# A helical minibinder against a Knr4/Smi1-like protein

The site on this bacterial Knr4/Smi1-like domain-containing protein posed a mixed chemical problem. Aspartates and glutamates lay beside nonpolar side chains and exposed loop backbone, so a binder had to accommodate charge, offer hydrogen bonds and cover hydrophobic surface together. All structures and outcomes here came from computation, with no affinity measured.

Target sequence: MIAEELKVVVDKLNGQGKMSFLEAATEEQISQFEESNKIKLPEKYKEWLRYSDGGEFFLPAGIQLYGVAHKPLIDIEDDDMPDDDYIVIGALASGDPVLCEKVGEKIAIFDNETGSIDDELVYDDFFALLNDLYDLLGIGE

Starting binder: SRRERQLRRLRRAMENFLERLAERGAEGSEEELRYLYDEFRELLLANGMDEEEFRREFRDAYYEAFLRR

The predicted pose of the binder on its target:
Amino acid sequence: MIAEELKVVVDKLNGQGKMSFLEAATEEQISQFEESNKIKLPEKYKEWLRYSDGGEFFLPAGIQLYGVAHKPLIDIEDDDMPDDDYIVIGALASGDPVLCEKVGEKIAIFDNETGSIDDELVYDDFFALLNDLYDLLGIGE
Amino acid sequence: SRRERQLRRLRRAMENFLERLAERGAEGSEEELRYLYDEFRELLLANGMDEEEFRREFRDAYYEAFLRR
């Protein structure tokens, strides 16, 4: 179910011709990132990384996701982290960061204008983010 | 509201892309400017901006990025 759900969403998104996937991350690359940074990435986010280690989607008004092994890389040591319980895994074209929980599965969008997580843009997991991507980006039809 | 924040994010994205074009020295790239105009017009109108408002917002973002530097 998880792999099929990811495939369905990716196929739908890719049909727009505005997806720039990167090479998949290997299990070793993911494990090395987690060990080096002393974190445990969300399981569904890791399923995504095994499909594409980051990427750019629906530019110009889209989203850029960072990688554990392919540039642009997640930077855990960035002093500008908006919340101690999250790491930045990407950004919307607006500049608003995409956050994933250090412990747990939640994905959230930080609102630079208010300086806080947008309470209406908190997702139970990474697949929930992908399923809402059209609406989040204003592409919905 | 969520819709209002979404529209604000789209405006900000438009501003950011125009600034990036200006930083790269792309002010003479009619093709890139037309692409951004058409893409953001479609997106912003679909999210509640009318045509006159869009033209004004794009013009203002263009001036901020290219002409007030």

In the starting model, arginines on binder helix 1 faced the target's acidic residues, while helix 2 lay against target P60, A61 and I139. Each variant was built on, and compared with, the incumbent, the best design up to that point. Substitutions always refer to the binder.

## S29V/Y63D

For target binding, S29V/Y63D presumably left the binder on par with the incumbent. Neither position, in helices 2 and 3 respectively, touched the target steadily before or after. Binder L36 and F40 lost packing on target P60 and A61 at no evident cost. The starting design stayed.

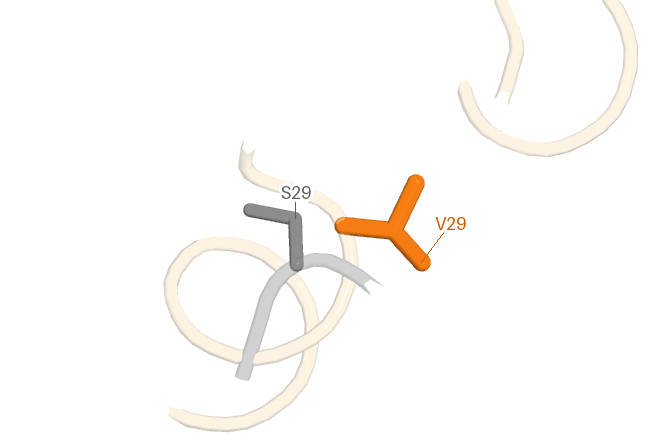
S29V, with no target residue near enough to draw; close-ups show old side chains in gray, new ones in orange and target residues in blue. Each close-up shows one of several predicted models, with close polar atoms joined by dashes; the text goes by what most predictions agree on, which may be fewer bonds.

## R2K/E19R/A46S

With R2K/E19R/A46S, the predicted verdict was little change. At the start of helix 1, K2 traded salt bridges with target D132 and D135 for packing on E120, suggesting those bridges were dispensable. Binder position 19 stayed out of contact, and S46 only grazed target G138. The variant was set aside.

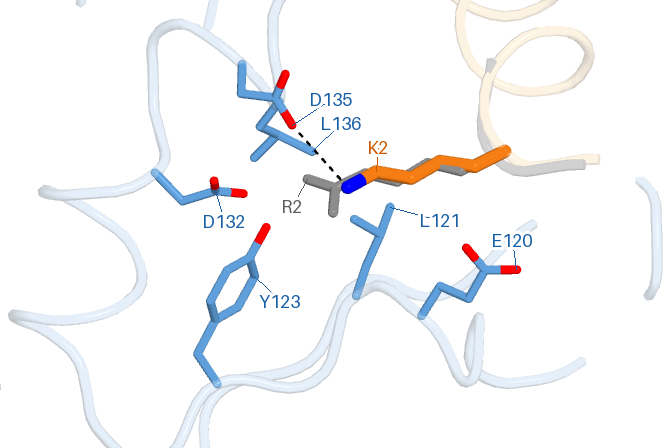
R2K with target E120, D132 and D135.

## R5K/N16Q

In the presence of R5K/N16Q, modelled binding appeared diminished. Both substitutions were conservative, yet both thinned helix 1's contacts. K5 kept the salt bridge to target D118 but lost the one to E120. The longer Q16 still hydrogen-bonded to the target's S94 backbone but no longer to A93. Either loss could have mattered, and neither substitution was kept.

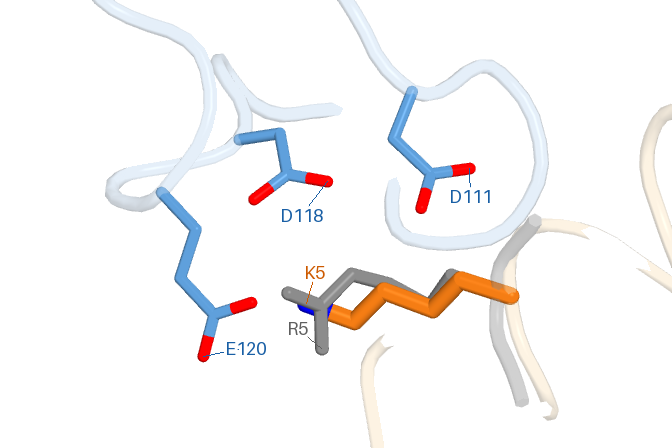
R5K with target D111, D118 and E120.

## R2N/N16F/F17Y

R2N/N16F/F17Y was predicted to make the binder far inferior to the incumbent. N2 lost contact, and F16 rested on target S94 but had no amide to bond with the loop backbone. Y17 gained a hydrogen bond to the backbone of target P60, while binder L36, F40 and L43 all lost packing. The new bond apparently could not compensate.

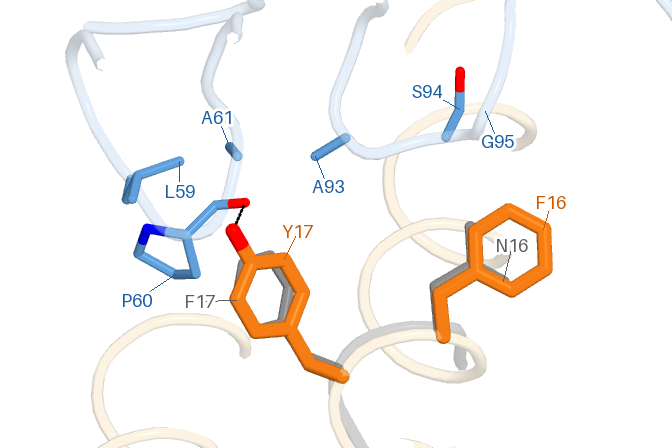
F17Y and N16F with target P60, A93 and S94.

## R8K/L43F

Introducing R8K/L43F impaired computed binding. On helix 1, K8 paired with target E113 instead of D111, and binder R9 also let go of D111. On helix 2, the larger F43 reached target A61 as well as I139. Weaker pairing with D111 may have outweighed the added packing, though the substitutions were not tested separately.

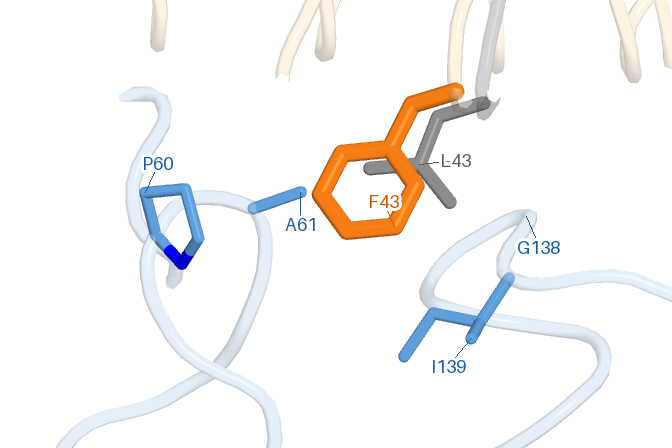
L43F with target A61 and I139.

## R9K/R12Y

With R9K/R12Y, predicted binding appeared greatly diminished. K9 still formed salt bridges, exchanging target D118 for E113. Y12 stayed against target S94 and hydrogen-bonded to E113, while binder R8 lost its contacts with D111 and E113. Removing two guanidinium groups, which donate hydrogen bonds in several directions, may have disturbed the shared polar network.

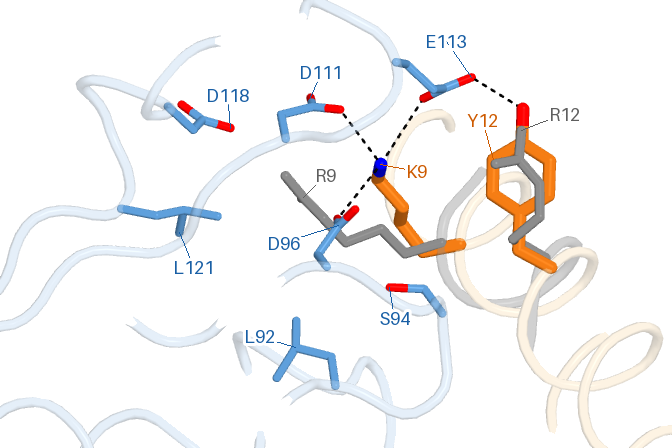
R9K and R12Y with target S94, D96, D111 and E113.

## R2G/R5Y

R2G/R5Y presumably left the binder inferior to the incumbent. G2 made no steady contact. Y5 hydrogen-bonded to target D96 and packed on L121, but could not replace arginine's salt bridges to D118 and E120. Binder R9 turned from its acidic partners toward target A61 and L137. The variant was dropped.

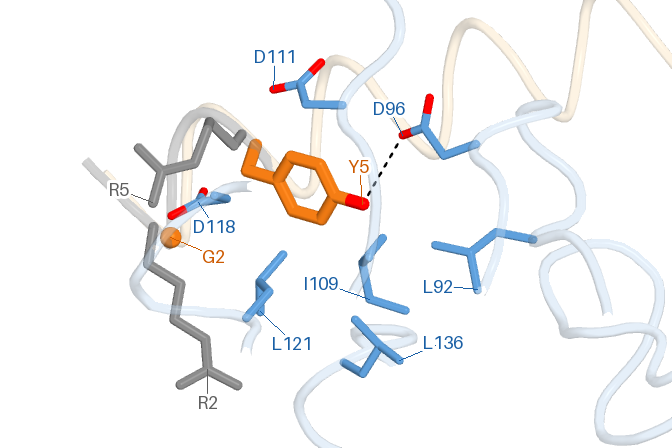
R5Y and R2G with target D96, D118 and L121.

## Q6D/R9N/F40Y

For Q6D/R9N/F40Y, the computed verdict was severe impairment. The complex could not be modelled reliably, so the new contacts were unknown. Chemically, the variant put a negative charge near target D135, removed a long cation from the acidic patch, and added a hydroxyl where binder F40 had covered target P60 and A61.

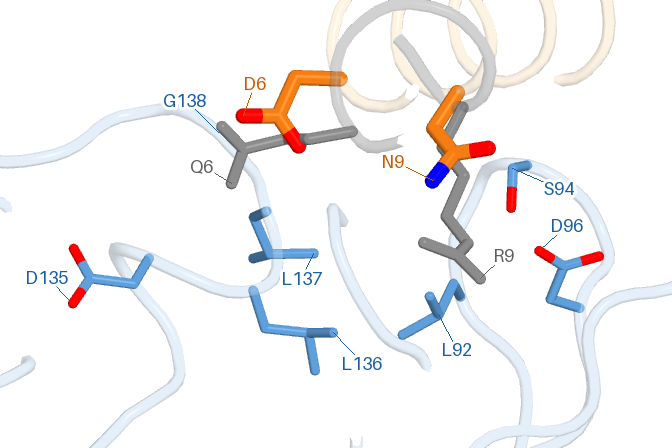
R9N and Q6D with target S94, D96, D135 and L136.

## R2F/A13N/N16F

Under R2F/A13N/N16F, modelled binding appeared much weaker. F2 packed on target E120 and L121, and N13 gained a hydrogen bond to the target's S94 backbone. F16, however, only brushed target A93, and the backbone bonds of N16 were gone. Extra bulk at positions 13 and 16 probably suited this close approach poorly.

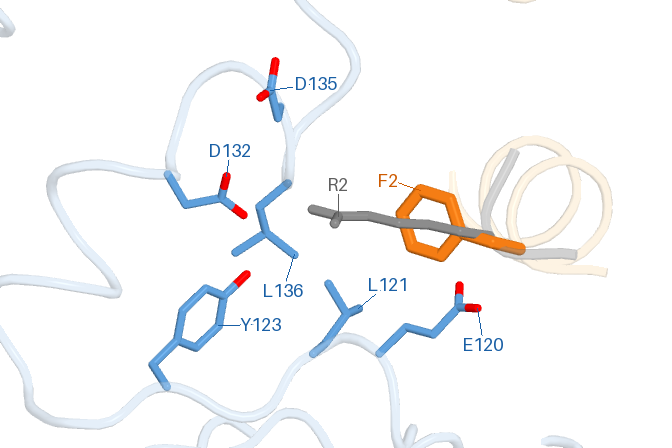
R2F with target E120, L121, D132 and D135.

## R9V/N16S

R9V/N16S was expected to bind far worse than the incumbent, and its placement on the target was uncertain. Valine lacked the reach and charge with which R9 had engaged target D96, D111 and D118. Serine may have been too short to reproduce N16's bonds to the target backbone.

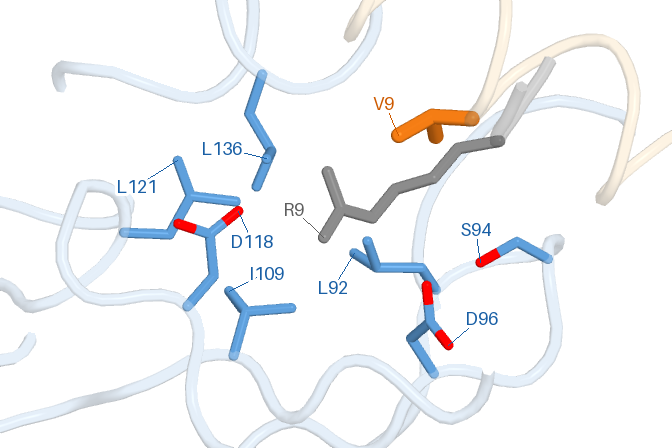
R9V with target S94, D96 and D118.

## R9N/F40L/N47D

With R9N/F40L/N47D, the prediction was a large impairment, without a dependable binding geometry. Besides losing R9, the binder lost the ring that had covered target P60 and A61. Aspartate at position 47 also lacked the side-chain donor that had probably bonded to the target's G138 backbone. The starting design remained the incumbent.

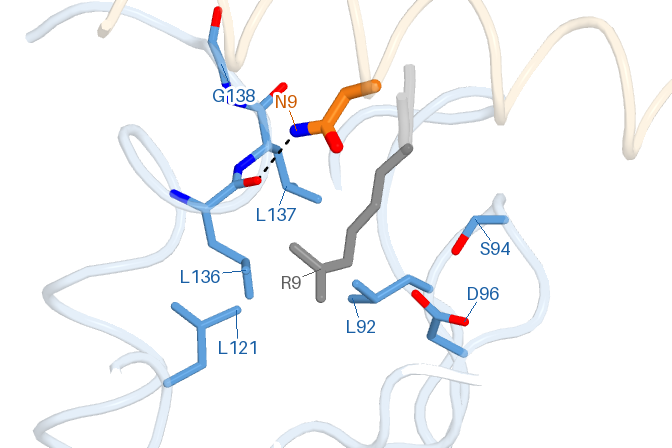
R9N with target S94, D96 and L136.

## R2K/Q6L/R20D

In the presence of R2K/Q6L/R20D, predicted binding appeared enhanced. L6 gave up glutamine's hydrogen bonds to the backbone of target D135 and L136 but still packed on G138. K2 barely reached target E120, position 20 remained out of contact, and binder L43 gained packing on target A61.

Binder R9 lost its salt bridges, so these were apparently not essential. Leucine may have suited the target's partly nonpolar L136–I139 stretch, but the contacts did not clearly explain the gain. This variant became the incumbent.

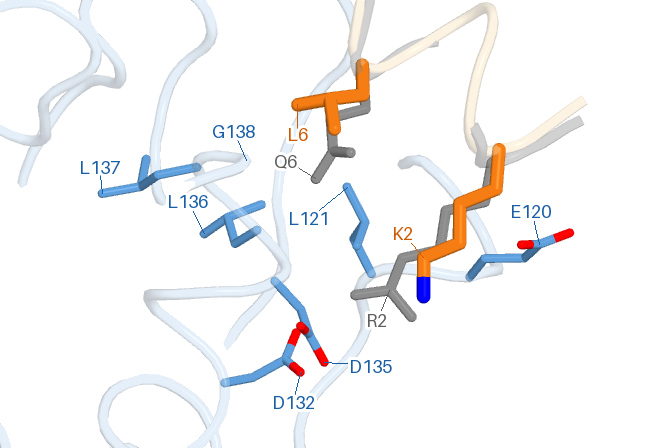
Q6L and R2K with target E120, D135, L136 and G138.

## F17A/D60R

F17A/D60R presumably made a binder superior to the new incumbent. A17 no longer touched target P60, and helix 3 position 60 made no steady contact in either form. Binder A13 and F40 gained packing on target A61, and L36 on P60, while L43 left A61. Removing the ring may have let its neighbours settle closer, although D60R could also have contributed. Both were carried forward.

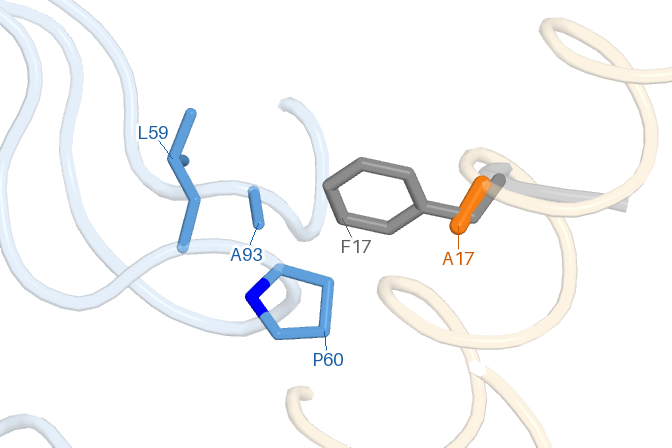
F17A with target L59, P60 and A93.

## L45V/D50P

Adding L45V/D50P brought essentially no change in computed binding. Position 45 in helix 2 and position 50 in the following loop lacked steady target contacts throughout. Only binder K2's packing on target E120 disappeared, and the incumbent stood.

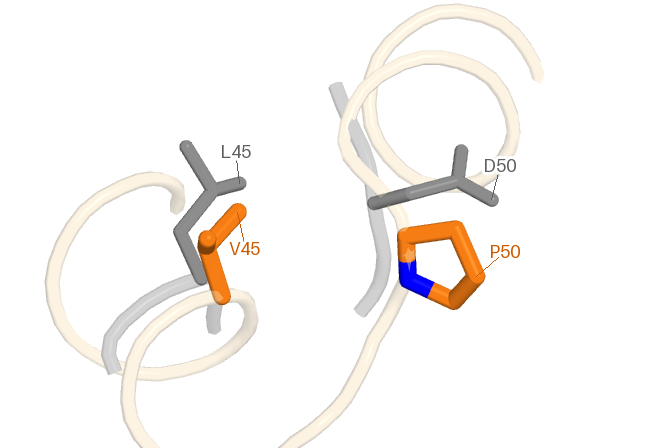
L45V and D50P, with no target residue near enough to draw.

## R9T/N47H

With R9T/N47H, modelled binding appeared reduced. H47 preserved the packing and backbone hydrogen bond at target G138. T9 still touched target S94 but lost the bond that the incumbent's R9 made to the L136 backbone. Binder R5 moved from target D118 toward that vacated backbone. This pointed to position 9 as the likelier cause, and the variant was rejected.

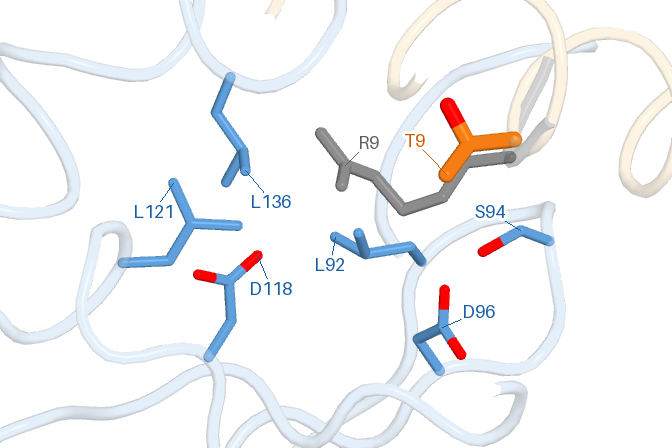
R9T with target S94, D96 and L136.

## R9N/R12N/A13R

R9N/R12N/A13R was predicted to be far inferior to the incumbent, with no trustworthy docked arrangement. It removed the arginines that had reached the target's L136 backbone and E113. It also put a long, charged side chain where binder A13 had fitted against target A61 and A93, plausibly crowding the interface.

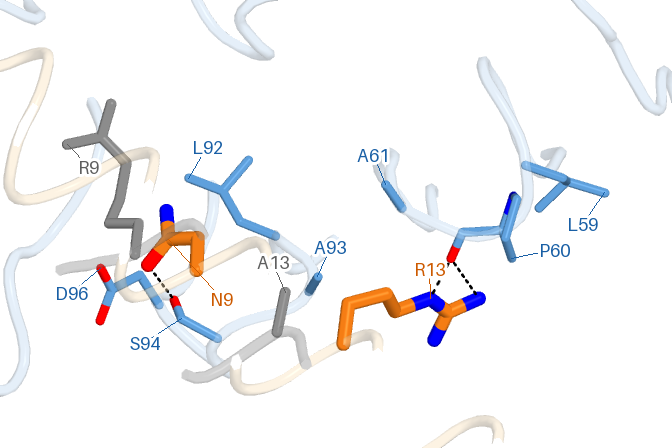
A13R and R9N with target A61, A93 and S94.

## The resulting design

The best design overall carried R2K/Q6L/F17A/R20D/D60R. It was predicted to bind better than the start, through a confidently modelled interface.

Final binder: SKRERLLRRLRRAMENALEDLAERGAEGSEEELRYLYDEFRELLLANGMDEEEFRREFRRAYYEAFLRR

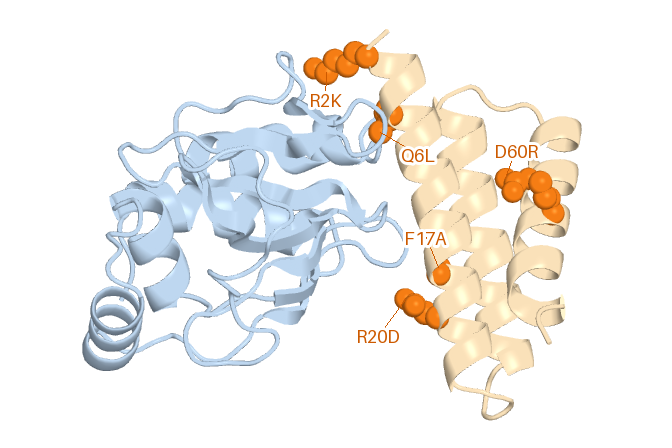
The whole final complex, with the target pale blue, the binder pale orange and side chains differing from the start as orange spheres.

## What the predictions favored

The predictions favored arginines at binder positions 5, 8, 9 and 12, along the target surface around S94, D111, E113, D118 and E120. Every variant replacing R9 fared worse, even with lysine, though none changed it alone. Its reach and hydrogen bonding seemed more important than any particular salt bridge.

Against the target's A93–S94 loop, the models favored a small A13 and the amide of N16. Binder Y35, L36, F40 and L43 supplied nonpolar cover for target P60, A61 and I139, while L6 and N47 met G138. The best design needed no ring at position 17 and no salt bridge from position 2.

The predictions argued against shortening or neutralizing the central arginines, enlarging position 13 and replacing N16. More tentatively, they disfavored acidic residues at binder positions 6 and 47 and changes to F40, all tested only alongside the loss of R9.